Single-residue variants of a nanobody against a phenylalanine-tRNA ligase domain

The target is the FDX-ACB domain of the phenylalanine-tRNA ligase beta subunit from Thiobacillus denitrificans.

Target sequence: SRFPQVRRDLAFVLDAGLAAGDLLAALREAAPASIRAIEVFDDYRGKGVDQNQKSLAIRVVMQDTERTLTDRDVDEAVQKLVDAAARRCSATLR

Starting nanobody (VHH), numbered sequentially along the chain: QVQLQESGGGLVQPGSSLRLSCAASGFNFALYYMAWVRQAPGKGPEWVSSIGYTGKDKWYATSVKGRFSISRDNPSKTLYLQMNSLRPEDSAVYYCARAIGTTYRGELDYRGQGTQVTVSS

Modelled complex:
């Protein structure tokens, strides 16, 4: 595509026992068409995170084949992921 | 259109306090880590502090830890830096910056025009 990709990294705090795949599945199901990829790239437990929880870093790549995405487009797409993470996984932004 | 507008700088004596503000618009403020970066004349930019989405997680450069306090107010889309016990070496232009990464020194994609802080004996 000739239109730029947009990358956002997000950090979610969730129960240490929840599999990263369960979070990814919830995000992918809620993702609008502009979201091209969602990947976990870090799994952190330690300082700043409660002992029963973990922090997962998620990379989101977005692109539209017909136009350049605006910040509003990006924020609306990200909000859908945030809402799904909360509803399905009790995962919240760190 | 992303806008970040810093204010609150000034000329002060050593030991004084200042509170910097940064008004954000054009994006969903609560979805981004935010940072303060400063640049003194003839030097490269220096990361000062970062803050997570909710304001719970905060990080500071060693040179300011214990003296500076970062905070944010998501409803008003405003980032703050409380600077106490100011020293001449704190003199710089201070920039509010938006981060797209999740590390405390993550990638910064926008910054404002800056506000000048001058600490002079």
């Amino acid at each position: 595509s000739r239109f730029p990709q947009v990358r956002r990294d997000l950090a979610f705090v969730l129960d240490a026992g929840l599999a990263a795949g369960d979070l990814l599945a919830a995000l992918r199901e809620a993702a609008p068409a502009s979201i091209r990829a969602i990947e976990v790239f870090d799994d952190y437990r330690g300082k700043g995170v409660d002992q029963n929880q973990k922090s997962l870093a998620i990379r989101v790549v977005m692109q539209d084949t017909e136009r350049t995405l605006t910040d509003r487009d990006v924020d609306e797409a990200v909000q859908k992921l945030v809402d799904a993470a909360a509803r399905r996984c009790s995962a919240t932004l760190r | 259109q992303v806008q970040l507008q810093e204010s609150g700088g000034g000329l002060v004596q050593p030991g004084s306090s200042l509170r910097l503000s940064c008004a954000a618009s054009g994006f969903n403020f609560a979805l981004y880590y935010m940072a303060w970066v400063r640049q003194a004349p003839g030097k490269g930019p220096e990361w000062v502090s970062s803050i997570g989405y909710t304001g719970k997680d905060k990080w500071y450069a060693t040179s300011v830890k214990g003296r500076f306090s970062i905070s944010r107010d998501n409803p008003s889309k405003t980032l703050y830096l409380q600077m106490n016990s100011l020293r001449p070496e704190d003199s710089a232009v201070y920039y509010c910056a938006r981060a797209i990464g999740t590390t405390y020194r993550g990638e910064l994609d926008y910054r404002g025009q800056g506000t000048q802080v001058t600490v002079s004996s």

Every structure and binding effect described here is computed, not measured.

1. The swap I100K, in the binder's CDR3 loop, is predicted to diminish binding relative to the starting design, which remains the parent. I100 rests against target R8 and forms a main-chain hydrogen bond with target D9, both on a strand. Lysine only grazes target R7 and R8, and binder Y53 also loses its hydrogen bond to the backbone of target A11. A flexible, positive side chain is probably a poor neighbour for these arginines.

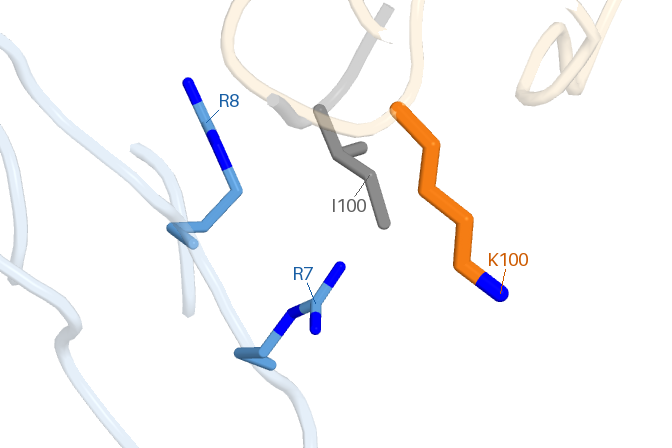
The I100K swap, with the old side chain in gray, the new one in orange and target R7 and R8 in blue. Only one of the repeated predictions is pictured each time, with dashes for its possible hydrogen bonds; the description keeps to bonds found in a majority of the models.

2. With T102G, also in CDR3, the mutant comes out about level with the parent in the prediction, and the swap is not kept. Threonine lies against target D9, L10 and A11, whereas glycine, lacking a side chain, hardly reaches them. Losing this packing costs little, which suggests that the partly polar threonine gains little from it overall.

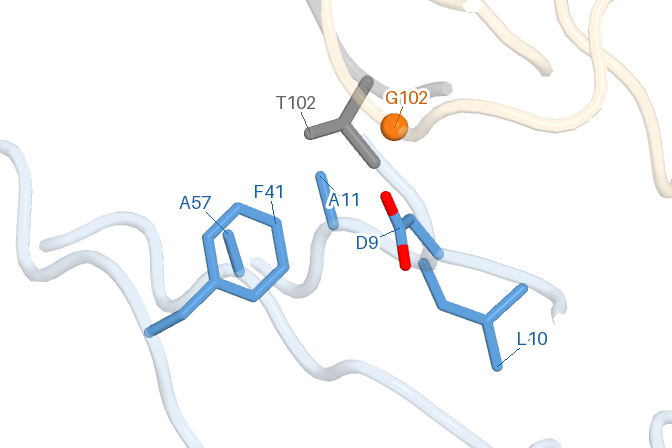
Binder T102G beside target D9, L10, A11, F41 and A57.

3. The I100L mutant is less likely to bind, by the model. Leucine makes only glancing contact with target R8 and D9, without isoleucine's packing or its main-chain hydrogen bond. Since the two residues are uncharged isomers, shape is the likely cause: isoleucine branches next to the backbone, which favors the extended conformation needed to pair with a strand.

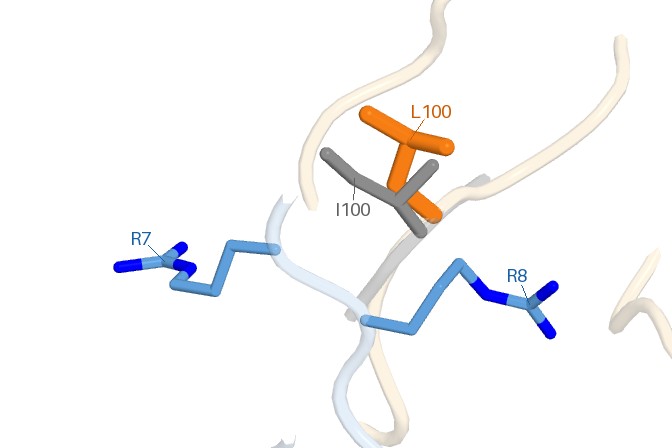
The I100L swap, shown with target R7 and R8.

4. In CDR1, L31R comes out far behind the parent in the prediction. L31 sits against the target's helical residues D75 and V78, while its backbone forms a hydrogen bond with target R8. The model cannot place the arginine mutant reliably, so its contacts are unknown. A long, charged side chain plausibly suits neither the nonpolar V78 nor the positive R8, despite the acidic D75 nearby.

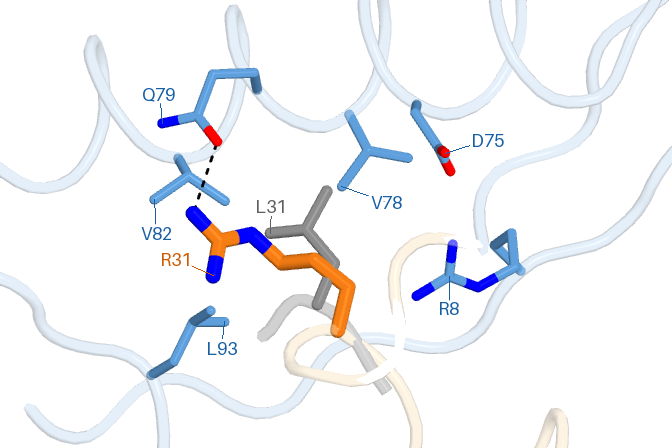
Binder L31R among target R8, D75, V78, Q79, V82 and L93.

5. The CDR2 swap Y53F is predicted to boost binding, and this mutant becomes the parent. Tyrosine hydrogen-bonds through its hydroxyl to the backbone of target D9 and A11, and leans on the target's loop residues L93 and R94. Phenylalanine gives up those bonds but nestles against target L10 and A11 as well as L93 and R94, and gains a main-chain hydrogen bond with R94. Without the hydroxyl, the ring seems to settle better into this largely nonpolar patch.

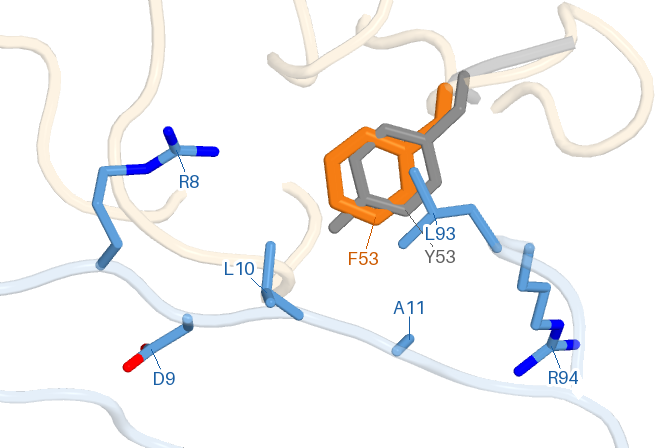
The Y53F swap with target R8 to A11, L93 and R94.

6. The E107V mutant, altered in CDR3, is far less likely to bind than the new parent, by the model. E107 forms a salt bridge with target R7, on the strand that binder I100 also contacts. Valine is short and uncharged, so it cannot supply that pairing, and no dependable arrangement of the complex emerges. The lost charge pair is the likely cause.

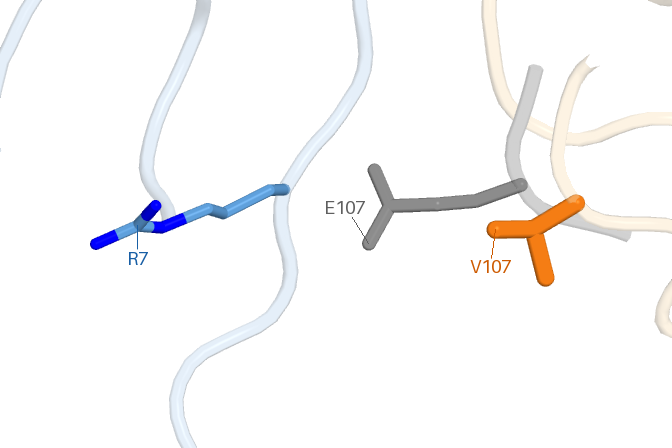
Binder E107V next to target R7.

7. For Y32N, in CDR1, the prediction is sharply diminished binding. Y32 both touches and hydrogen-bonds to target R8 and D75, spanning strand and helix. With asparagine, the binder's position on the target becomes uncertain. Asparagine can form hydrogen bonds, but it probably lacks the reach and the broad ring needed to engage these partners together.

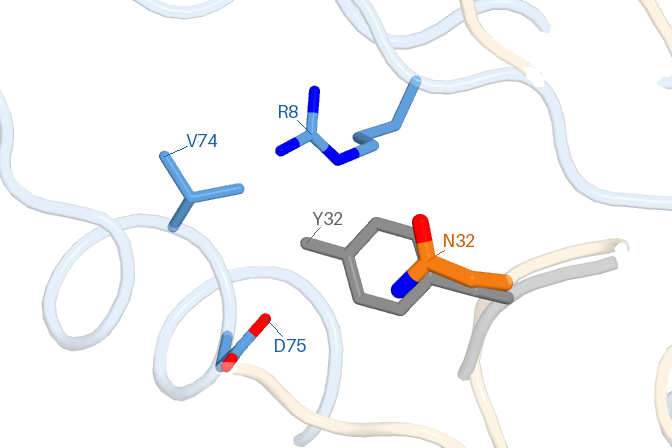
The Y32N swap alongside target R8, V74 and D75.

8. The I100Q mutant comes out behind in the prediction. The glutamine's backbone forms a hydrogen bond to target R8, but isoleucine's packing against R8 and its main-chain bond with target D9 are gone. A new hydrogen bond from binder T54 to the backbone of target R94 does not make up the difference. Like lysine and leucine, glutamine has no branch next to the backbone, which supports the inference that isoleucine's shape matters.

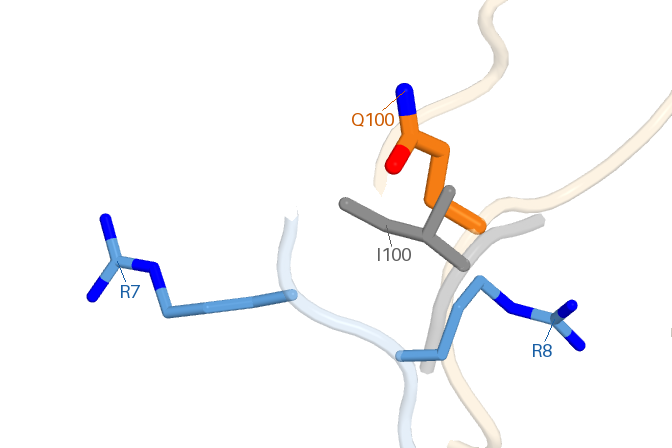
Binder I100Q with target R7 and R8.

9. The swap E107Q is predicted to diminish binding greatly. Where glutamate pairs with target R7, glutamine holds no lasting contact with the target. The amide keeps nearly the same size and can still form hydrogen bonds, so this comparison points to the negative charge more directly than valine does.

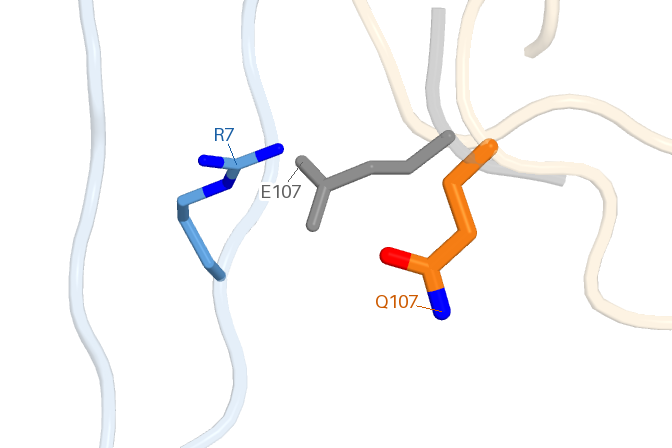
The E107Q swap near target R7.

10. With F53M, in CDR2, the mutant falls far behind the parent in the prediction. Of phenylalanine's contacts with target L10, A11, L93 and R94, methionine retains only the one with L93, and the main-chain bond with R94 disappears. Nonpolar character alone appears insufficient here, perhaps because a flexible chain cannot cover strand and loop as a flat, rigid ring does.

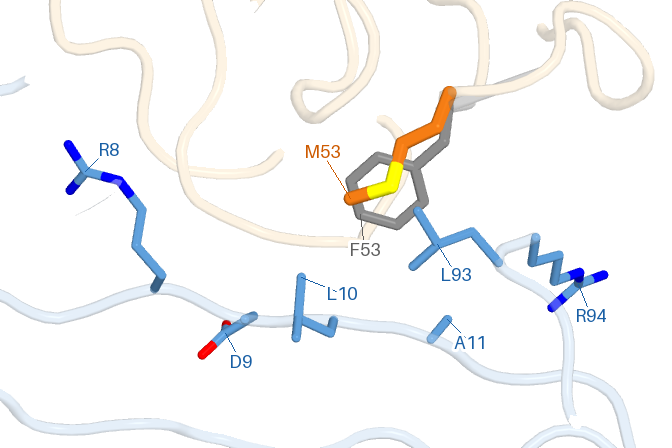
Binder F53M among target R8 to A11, L93 and R94.

11. By the model, the F53W mutant is much less likely to bind. The parent's phenylalanine fits between the target's strand and its loop at L93 and R94, whereas tryptophan yields no trustworthy complex. The side chain is still aromatic, so the likeliest explanation is that its larger double ring does not fit the space.

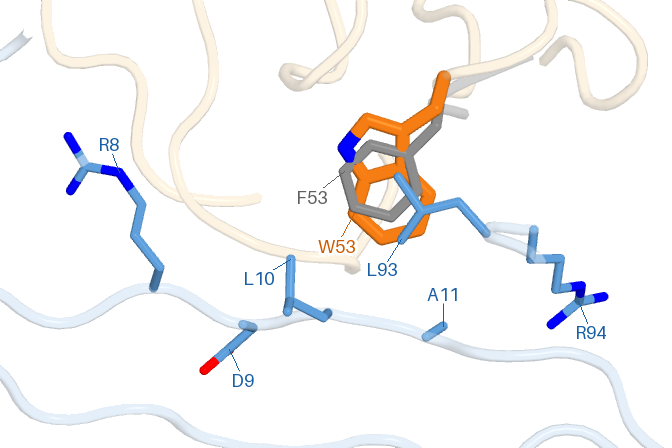
The F53W swap, shown with target R8 to A11, L93 and R94.

12. The CDR1 swap Y32F is predicted to diminish binding severely. Phenylalanine keeps the ring but lacks the hydroxyl through which tyrosine can hydrogen-bond to target R8 and D75, and the model finds no convincing placement for the mutant. Those bonds therefore appear central. The same chemical change helps at binder position 53, so the value of a hydroxyl depends on its surroundings, which here are charged.

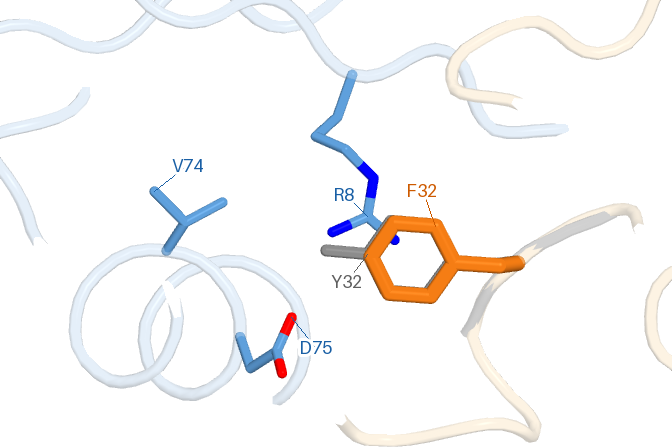
Binder Y32F beside target R8, V74 and D75.

13. The F53E mutant comes out far behind in the prediction. The ring that covers target L10, A11 and L93 gives way to a carboxylate, and the resulting complex is too uncertain to interpret. Although target R94 offers a positive charge nearby, the cost of stripping water from an acid in this mostly nonpolar site probably outweighs any attraction.

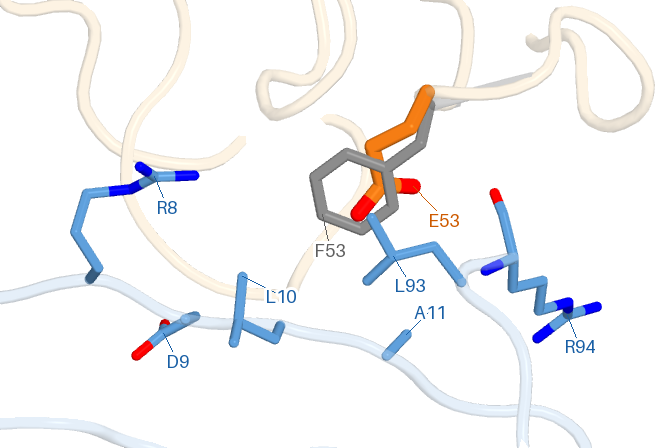
The F53E variant laid onto the earlier design's pose, with target R8 to A11, L93 and R94.

14. Swapping in leucine, F53L, makes the design far less likely to bind, by the model. No reliable binding geometry replaces the one in which phenylalanine reaches from target L10 and A11 to L93 and R94. Leucine is hydrophobic but shorter and not flat. As with methionine, the result suggests that the site selects for the shape of a phenyl ring.

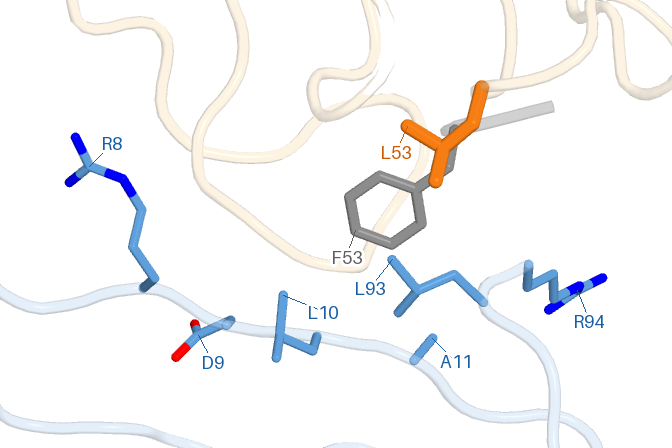
Binder F53L alongside target R8 to A11, L93 and R94.

15. A large drop in predicted binding follows Y32K. Tyrosine engages both target R8 and target D75, while the lysine mutant cannot be positioned with any certainty. Lysine could in principle pair with D75, but it would also face the positive R8. A neutral hydroxyl, able to donate and accept hydrogen bonds, seems better suited to lying between opposite charges.

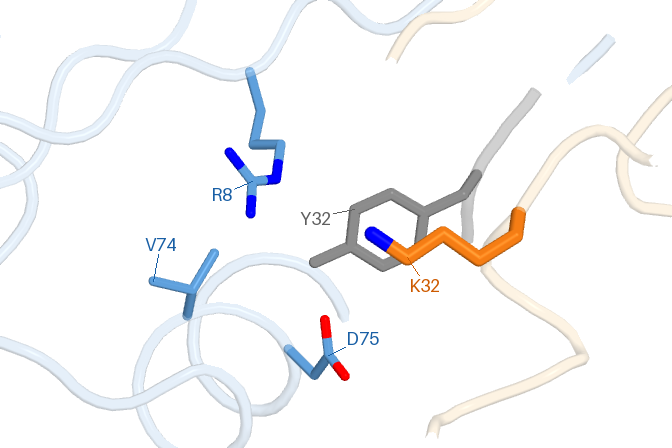
The Y32K swap with target R8, V74 and D75.

16. The L31I mutant, changed in CDR1, comes out far behind the parent in the prediction. Isoleucine keeps leucine's backbone hydrogen bond to target R8 and still lies against target D75 and V78, so the contacts do not explain the loss. Its different branching may strain the local fit, though that is conjecture.

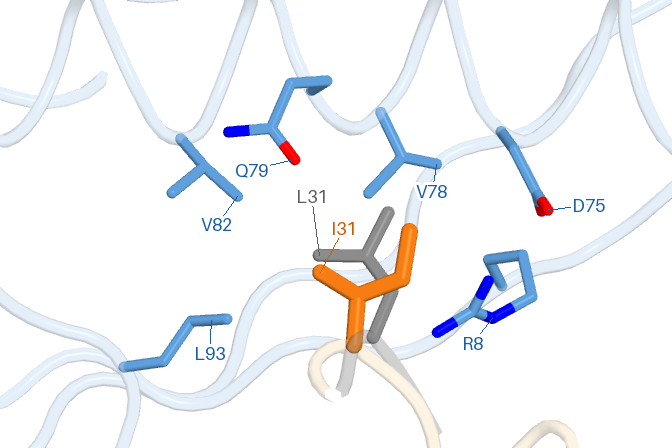
Binder L31I near target R8, D75, V78, Q79, V82 and L93.

17. At the same position, L31K is predicted to diminish binding steeply. Leucine's contact with target D75 and V78 gives way to a complex that the model leaves unresolved. Lysine, like arginine, probably brings an unwelcome positive charge close to target R8. Charge cannot account for the isoleucine result, however, so leucine's particular shape seems to matter too.

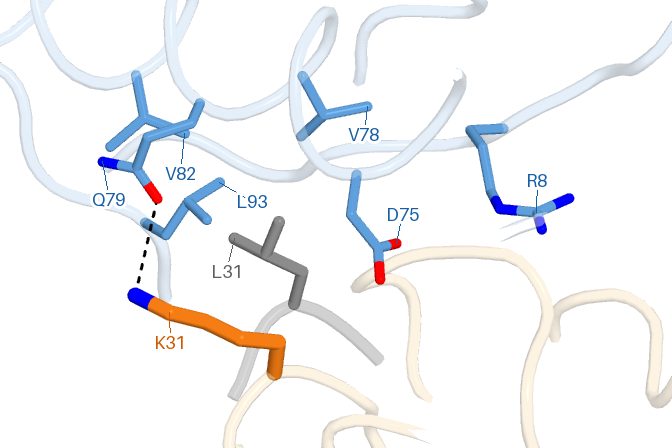
The L31K swap among target R8, D75, V78, Q79, V82 and L93.

18. The A99S mutant, altered in CDR3, is more likely to bind, by the model, and becomes the parent, carrying Y53F with it. Neither alanine nor serine makes a persistent contact with the target, so the interface offers no direct explanation. The position lies between binder R98, which forms a salt bridge with target D71, and binder I100, so an indirect effect on the loop's conformation is possible.

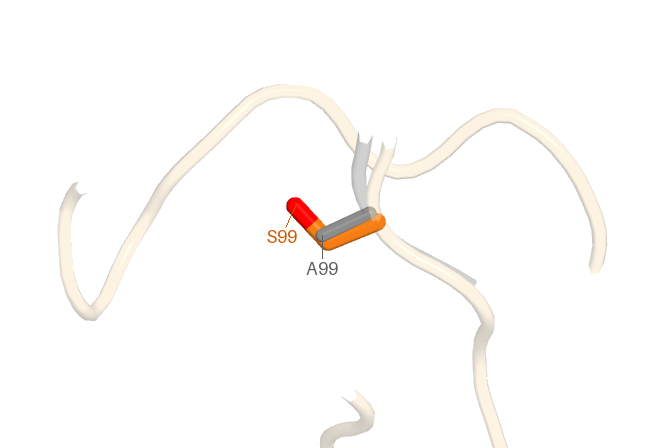
Binder A99S, with no target residue close enough to be drawn.

19. With T102V, in CDR3, the mutant comes out ahead in the prediction, and the swap is kept. Valine lies against target D9, L10 and A11 just as threonine does, but has a methyl group in place of the hydroxyl. A fully nonpolar side chain probably gains more from this surface, consistent with threonine doing about as well as glycine. Binder E107 now also sits close to the like-charged target D9, a possible repulsion that does not cancel the gain.

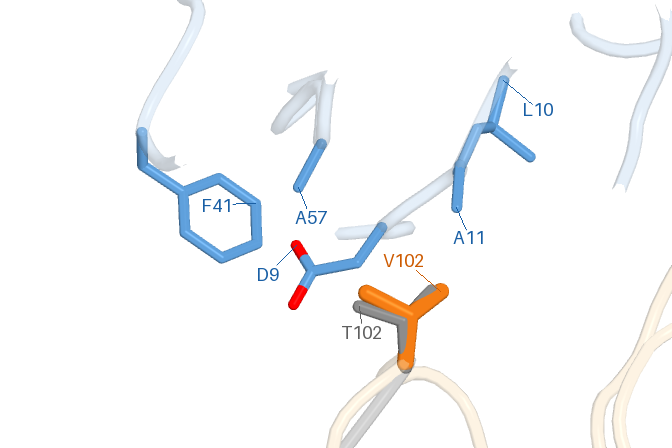
The T102V swap beside target D9, L10, A11, F41 and A57.

The best design overall combines Y53F, A99S and T102V. It comes out far ahead of the starting nanobody in the prediction, and its interface is modelled with confidence.

Final sequence: QVQLQESGGGLVQPGSSLRLSCAASGFNFALYYMAWVRQAPGKGPEWVSSIGFTGKDKWYATSVKGRFSISRDNPSKTLYLQMNSLRPEDSAVYYCARSIGVTYRGELDYRGQGTQVTVSS

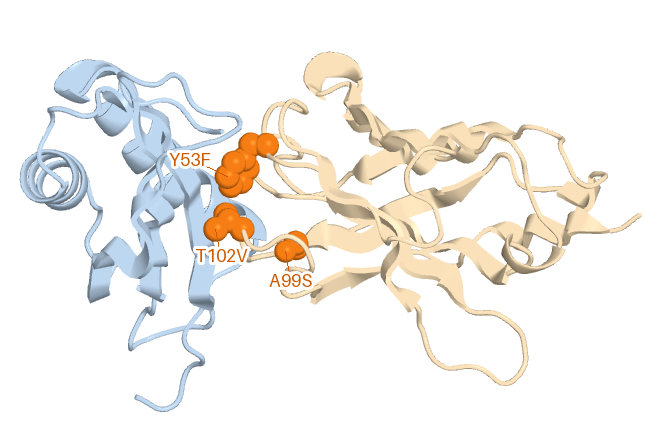
The whole final complex, with the target in pale blue, the binder in pale orange and the side chains that differ from the start as orange spheres.

The predictions favor a binder that follows the target's strand from R7 to A11 while also holding the neighbouring helical surface and the loop at L93 and R94. In CDR1, they favor leucine at 31, against target D75 and V78, and tyrosine at 32, with its hydroxyl available to target R8 and D75. In CDR2, position 53 does best with a plain phenyl ring spanning target L10, A11, L93 and R94. In CDR3, the preference is for nonpolar side chains branched next to the backbone, I100 and V102, along the strand, and for a negative charge at 107 opposite target R7. Serine is favored over alanine at 99, for reasons the contacts leave open. Binder N28 also contacts target D75, and binder D57 and R98 form salt bridges with target R94 and D71 respectively, although no swap tests their importance.

The predictions weigh against positive charge at binder positions 31, 32 and 100, against a neutral residue at 107, and against an acidic, bulkier or non-aromatic side chain at 53. They also argue against assuming that a conservative swap is safe: L31I, Y32F and E107Q each greatly diminish predicted binding, which suggests that this target is sensitive to a single branch point, hydroxyl or charge.